The binder covered a surface of short helices and loops on a DUF4332 domain-containing protein, where charged and nonpolar side chains lay beside the C-terminal tail of the modelled chain. All structures and outcomes described here were computed, and none was tested in the laboratory.

Target sequence: MTYPLSQIDGLGPLAAAKLKAQGIRTTETLLERAGTYKGRKELATTTGLCEKQILVWANIADCMRIKGMGRARAELIRAAGVATVREFALRNPTRLAQAMAEANAKRKLVRVLPSEKSVGQLIERAKKLPLKISY

Starting 66-residue minibinder: MKKYYLEYLEYRYGIARVFLRDRDGTRYTLIYAEDNNKAILYNDYSEIKLTFKDFKDFLKYLRRLL

The predicted pose of the binder on its target:
Amino acid sequence: MTYPLSQIDGLGPLAAAKLKAQGIRTTETLLERAGTYKGRKELATTTGLCEKQILVWANIADCMRIKGMGRARAELIRAAGVATVREFALRNPTRLAQAMAEANAKRKLVRVLPSEKSVGQLIERAKKLPLKISY
Amino acid sequence: MKKYYLEYLEYRYGIARVFLRDRDGTRYTLIYAEDNNKAILYNDYSEIKLTFKDFKDFLKYLRRLL
Repeated sequence: MTYPLSQIDGLGPLAAAKLKAQGIRTTETLLERAGTYKGRKELATTTGLCEKQILVWANIADCMRIKGMGRARAELIRAAGVATVREFALRNPTRLAQAMAEANAKRKLVRVLPSEKSVGQLIERAKKLPLKISY
Repeated sequence: MKKYYLEYLEYRYGIARVFLRDRDGTRYTLIYAEDNNKAILYNDYSEIKLTFKDFKDFLKYLRRLL
């Protein structure tokens, strides 16, 4: 799934403009350019953006590739302590669903929590995604 | 012979995130999830999936890498 940069939580208009100046307009292109350590360092140099922040945005874009995830659920799993698709793919669906419910009680990020079964389905889809980010 | 140098270790939310470097300078990431006792060791080109009995077993594996 490919999204405009505006769909990435925490990526503001100034950062988007700097990335667009480098030919990065979508989550797909961001992953391609920022997926490797070398790519992130080069991008940080050319844009002046913080390398750590670029990595955060790349990981958000990566999670949004998961079919059925969407922006809101991607934000919820990050609030539950999951920083990467690889971490998400390793989680126990029951324990992660509990952590997501706890995070949502505090932040109210979604109106309806995904069921444990839905979380399990997302995890299985994440396992099938090609690796896009290394460190 | 030591295979890896430890660059970073973080443990939060039942996830261990470990950044490693081999003798040639190649960077690896090791991620372990305690709630499922599964891990993955990967870089730009390859990945190895791992399963452990428990956290103690994971720590034994990590020590052998270093």

The binder met this surface with its β-strands and their connecting loops. Its Ile15, Arg17 and Ile31 gathered around target Glu87, while the loop carrying Asp35 and Asn36 engaged target Leu90, Arg91, Asn92 and Arg95. Binder Tyr42 and Glu47 met target Arg86, and binder Phe19, Arg27 and Asp44 lay along the tail. Each variant was made from the best design so far, called the parent, and compared with it.

The first variant combined D35M with E47Q and was predicted to bind far worse. In the parent, binder Asp35 formed a salt bridge with target Arg91 and a hydrogen bond to the backbone of Asn92, while binder Glu47 paired with target Arg86. The variant could not be placed reliably. Removing acids that faced arginines probably cost it, although the edits could not be judged separately.

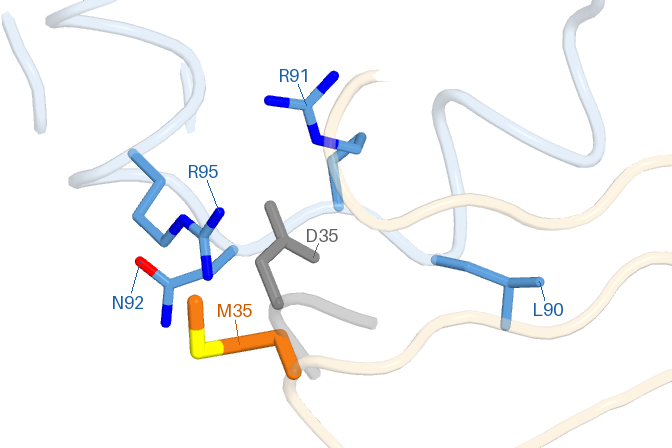
D35M is shown with target Leu90, Arg91, Asn92 and Arg95, with the old side chain in gray, the new one in orange and target residues in blue. Here and below, any dashes link polar atoms that lie close in one sampled model; some don't hold up in repeat predictions, and the text doesn't count them.

With D35Q and A39W, predicted binding was much weaker. Glutamine could still form hydrogen bonds but lacked the charge that paired binder Asp35 with target Arg91. Binder Ala39 had only grazed target Leu90, and tryptophan may have needed more room than was available. No dependable complex emerged to distinguish these explanations.

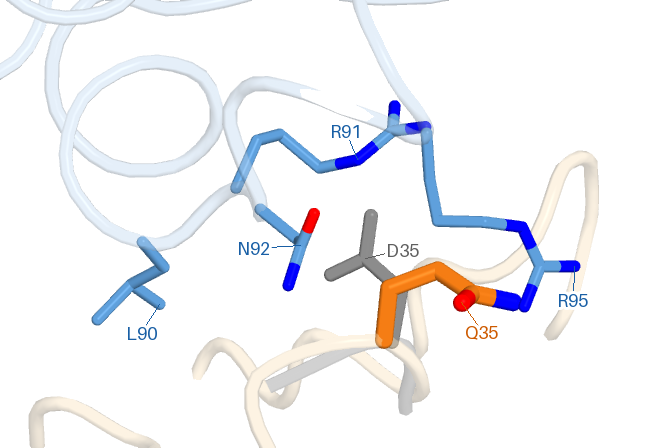
D35Q is shown near target Leu90, Arg91, Asn92 and Arg95, with the variant laid onto the parent's pose.

Predicted affinity decreased when D35R was paired with I40F. The first edit put a positive charge where the binder had faced target Arg91 and Arg95, and the second enlarged a side chain in marginal contact with target Arg86 and Leu90. Charge repulsion was a plausible cause, but the binding geometry was too uncertain to confirm it.

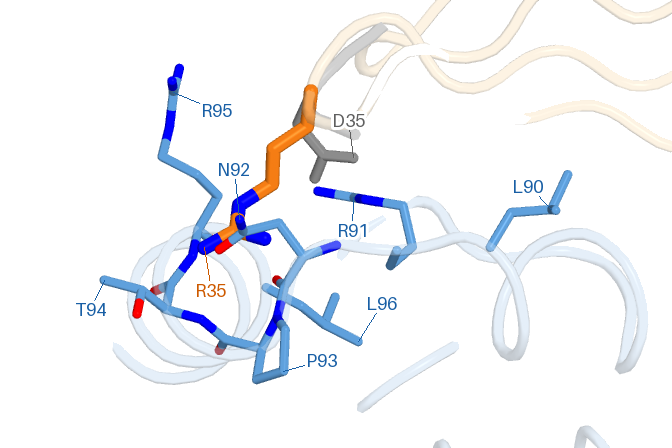
D35R is shown beside the target segment from Leu90 to Leu96, with the variant superimposed on the parent's pose.

The single edit I31W was predicted to impair binding. Ile31, on the binder's third strand, had rested against target Glu87 and Leu90, and with tryptophan there the binder had no well-defined position. A large, rigid ring probably fitted poorly into a space suited to a compact, branched side chain.

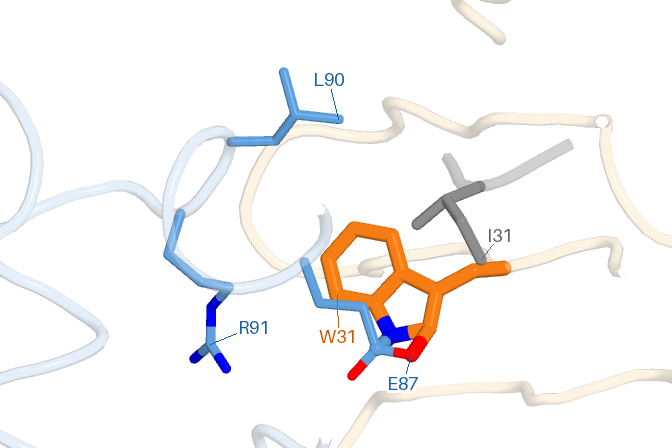
I31W is shown with target Glu87, Leu90 and Arg91.

F19Y left predicted binding essentially unchanged. On the binder's second strand, phenylalanine and tyrosine each lay against target Tyr135. The shared ring apparently supplied the contact, with little contribution from the added hydroxyl.

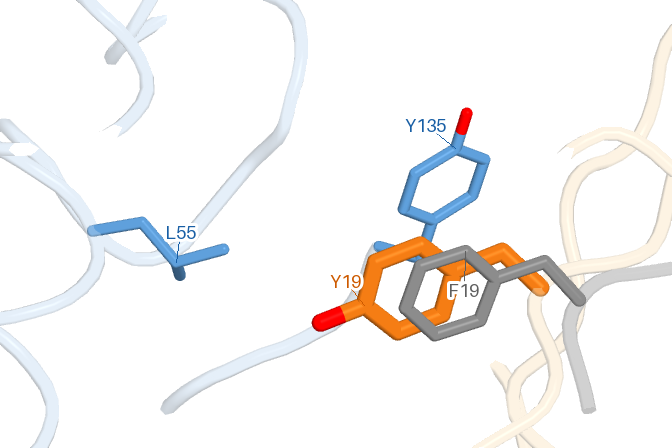
F19Y is shown with target Leu55 and Tyr135.

A variant carrying I40F and D44H was predicted to bind about as well as the parent and was not retained. Binder Phe40 made fuller contact with target Arg86 and Leu90 than isoleucine had. Binder His44 kept the hydrogen bond to target Ser134 and also reached target Thr36, yet these additions brought no net gain. The tolerance of Phe40 here suggested that D35R had been the more damaging edit in the earlier pairing.

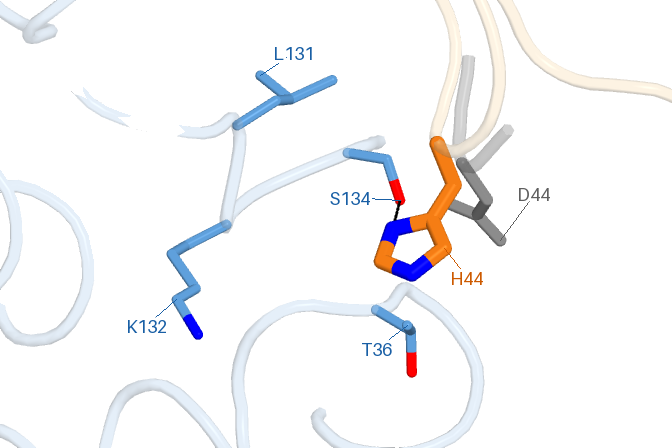
D44H is shown with target Thr36, Leu131, Lys132 and Ser134.

Together, R27M and Y42M were expected to hurt binding. Binder Arg27 had lain against target Tyr37 and Tyr135, and binder Tyr42 against target Arg86 and Leu131. Arginine and aromatic rings can associate through stacking and cation–π attraction, which methionine would not reproduce at either site. The variant lacked a trustworthy placement, and either loss could have been responsible.

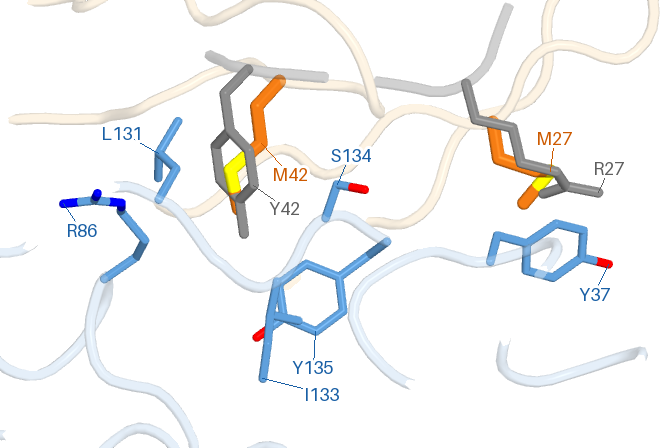
Y42M and R27M are shown with target Tyr37, Arg86, Leu131, Ile133, Ser134 and Tyr135.

After the edit I15Y, predicted binding was weaker. Ile15, on the binder's second strand, had contacted target Glu87 next to the salt bridge made by binder Arg17. No reliable arrangement was obtained with tyrosine. As with I31W, the result suggested limited room for aromatic bulk around this glutamate.

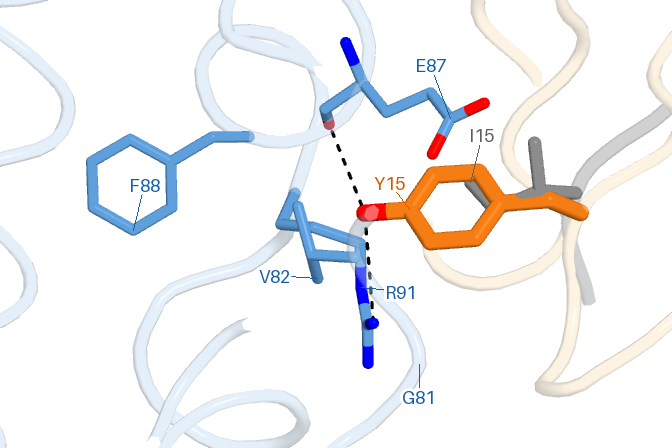
I15Y is shown with target Gly81, Val82, Glu87, Phe88 and Arg91.

With E7D and L20M, predicted affinity increased greatly. Neither binder position had previously held a steady contact. Asp7, on the first strand, now touched and hydrogen-bonded to target Tyr135, which Met20 brushed lightly, and binder Arg27 gained a hydrogen bond to that residue's backbone. Better anchoring of the target's terminal tyrosine probably explained the gain, although neither edit was tried alone. Both were carried forward.

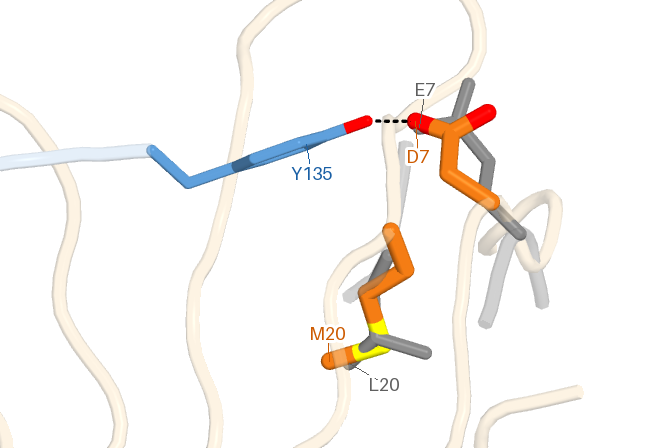
E7D and L20M are shown with target Tyr135.

D44I was predicted to improve binding and joined the parent. This binder loop position exchanged a hydrogen bond to target Ser134 for packing against target Lys132. Elsewhere, the backbone of binder Met20 gained a hydrogen bond to target Tyr135 as binder Arg27 lost its own, and binder Ile40 and Glu47 settled against target Leu90 and Leu131, respectively. A nonpolar side chain may have suited the long aliphatic portion of the lysine better than aspartate or histidine did.

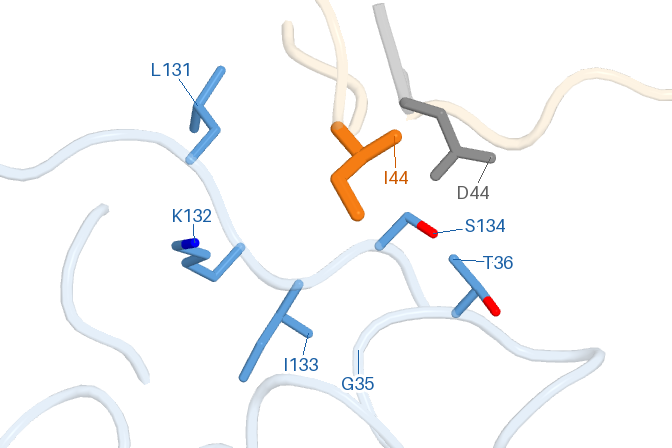
D44I is shown with target Gly35, Thr36 and the segment from Leu131 to Ser134.

The combination of F19Y and D35E was predicted to bind better, and both edits were kept. Binder Tyr19 stayed against target Tyr135, while binder Glu35 preserved the salt bridge to target Arg91 and the hydrogen bond to the Asn92 backbone. Binder Ile44 gained contact with target Ile133, whereas binder Arg17 and Asn36 lost packing against target Glu87 and Asn92, respectively. F19Y alone had been neutral in an earlier parent, which pointed tentatively to the longer acid, but the contacts offered no clear explanation.

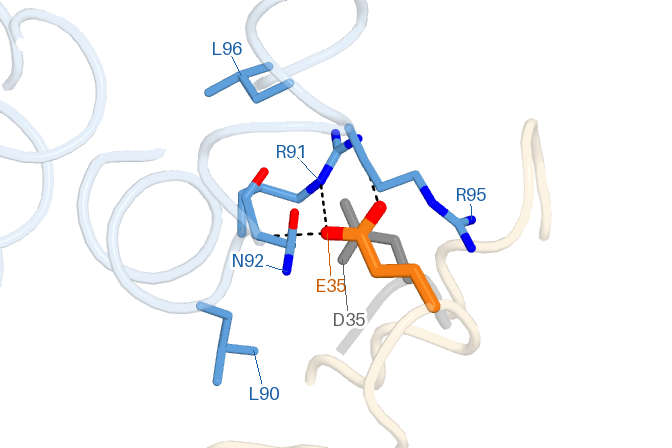
D35E is shown with target Leu90, Arg91, Asn92, Arg95 and Leu96.

Pairing R27M with T29W sharply decreased predicted affinity. Both positions were on the binder's third strand, where Arg27 had contacted target Tyr37 and Tyr135 and Thr29 had only skimmed the latter. The variant adopted no convincing position. Loss of the arginine, crowding of the terminal tyrosine by tryptophan, or both could have accounted for this.

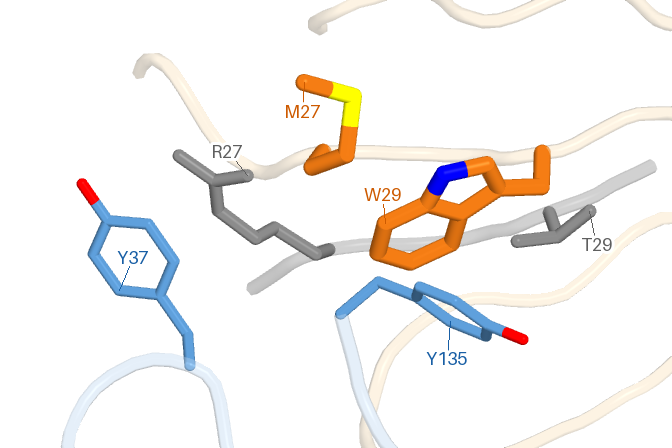
R27M and T29W are shown with target Tyr37 and Tyr135.

For Y19L with N36Y, predicted binding was far weaker. Leucine removed the binder ring that lay against target Tyr135, and tyrosine replaced the small loop amide that hydrogen-bonded to the backbone of target Leu90. Such a bond depends on precise reach, which a much longer side chain was unlikely to preserve. The complex was poorly defined, and the effects of the edits could not be separated.

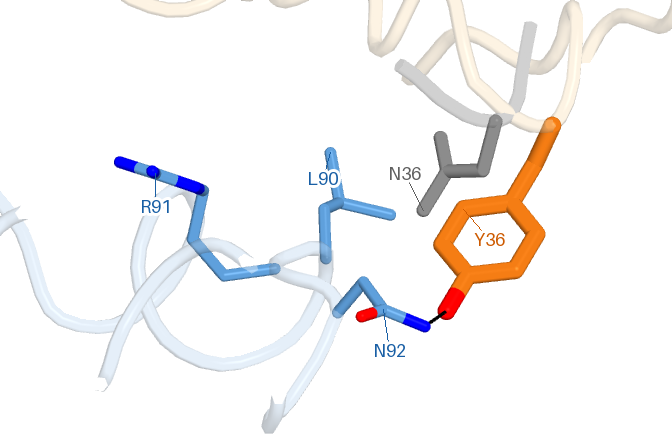
N36Y is shown with target Leu90, Arg91 and Asn92.

N43Y on its own was expected to hurt binding severely. Asn43, on the binder's fourth strand, had made glancing contact with target Leu131 and Ser134, and tyrosine retained only the former. Binder Ile44 lost its packing against target Lys132 and Ile133, and binder Arg17 lost a hydrogen bond to the backbone of target Gly81, although binder Tyr13 gained contact with that glycine. The larger residue seemed to act indirectly, by disturbing contacts made by others.

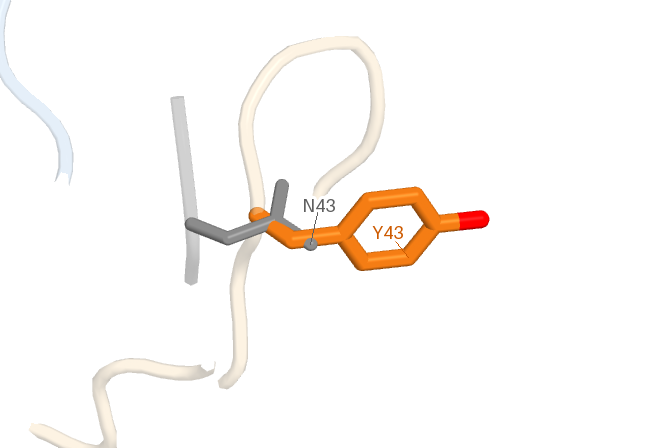
N43Y is shown on the binder, with no target residue close enough to be drawn.

The variant with R27N and K38D was predicted to bind much worse. Asparagine lacked the reach and charge of binder Arg27 beside target Tyr37 and Tyr135, while aspartate shortened and reversed the charge of binder Lys38, which had leaned on target Leu90. No credible binding geometry was found. Every replacement of Arg27 had accompanied a decline, but always alongside another edit, so its importance remained an inference.

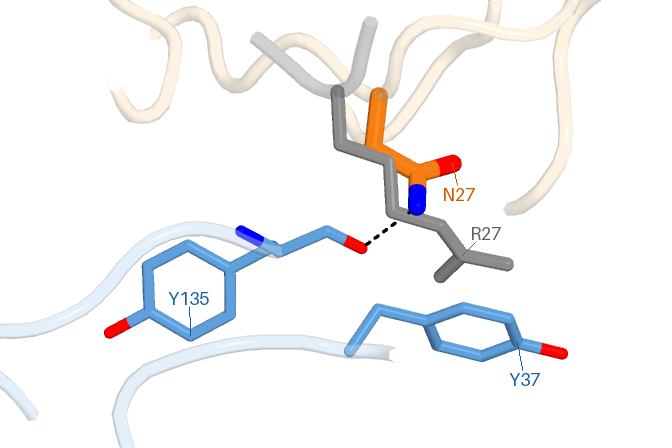
R27N is shown with target Tyr37 and Tyr135.

T51K made no appreciable difference to predicted affinity and was not kept. Neither side chain at this site on the binder's fifth strand held a steady target contact. Elsewhere, binder Tyr13 reached target Gly81, and binder Ile44 traded contact with target Ile133 for a hydrogen bond from its backbone to target Ser134, with no evident net effect.

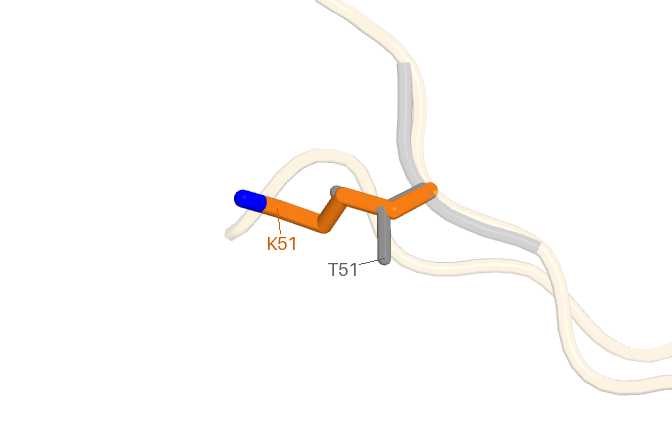
T51K is shown on the binder, with no target residue near enough to appear.

With A33V and I40D, predicted binding was stronger, and both edits were adopted. Binder Val33 reached target Leu90, where the parent's alanine had no steady contact. Binder Asp40 only grazed target Arg86 and Leu90, whereas isoleucine had packed against the arginine. Binder Tyr13 and Arg17 gained packing against target Gly81 and Glu87, and the binder's Ile44 backbone hydrogen-bonded to target Ser134, while binder Glu35 lost packing against target Asn92. Better coverage of the leucine or an acid near the arginine could have contributed, although Asp40 formed no salt bridge.

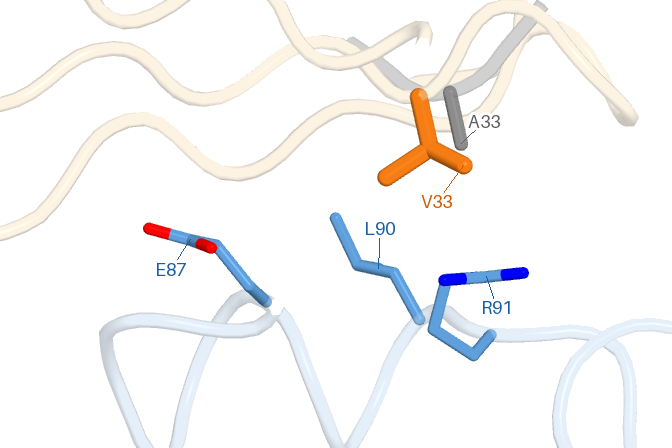
A33V is shown with target Glu87, Leu90 and Arg91.

This last variant was the best overall. It carried E7D, F19Y, L20M, A33V, D35E, I40D and D44I, had a confidently modelled interface, and was predicted to bind far better than the starting design.

Final sequence: MKKYYLDYLEYRYGIARVYMRDRDGTRYTLIYVEENNKADLYNIYSEIKLTFKDFKDFLKYLRRLL

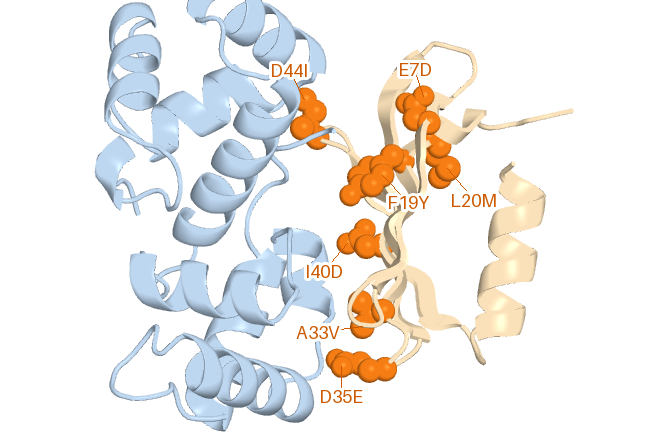
The final complex is shown with the target in pale blue, the binder in pale orange and the side chains that differ from the start as orange spheres.

Overall, the predictions favored a binder that held the target's tail while matching its arginines with acids. Around target Tyr135, this meant binder Asp7 and the Met20 backbone as hydrogen-bond partners, an aromatic ring at position 19, and Arg27, which also met target Tyr37. Nonpolar Ile44 suited the target stretch from Lys132 to Ser134. For the basic residues, the favored binder had an acid at position 35 facing target Arg91 and Arg95, and Glu47 and Tyr42 facing target Arg86. Around target Glu87 and Leu90, it used compact, branched side chains at positions 15, 31 and 33, supported by a salt bridge from Arg17 and a hydrogen bond from Asn36.

The predictions argued most directly against large aromatic residues at binder positions 15, 31 and 43. On the less certain evidence of paired edits, they also disfavored neutralizing or reversing the charge at binder position 35 and replacing binder Arg27.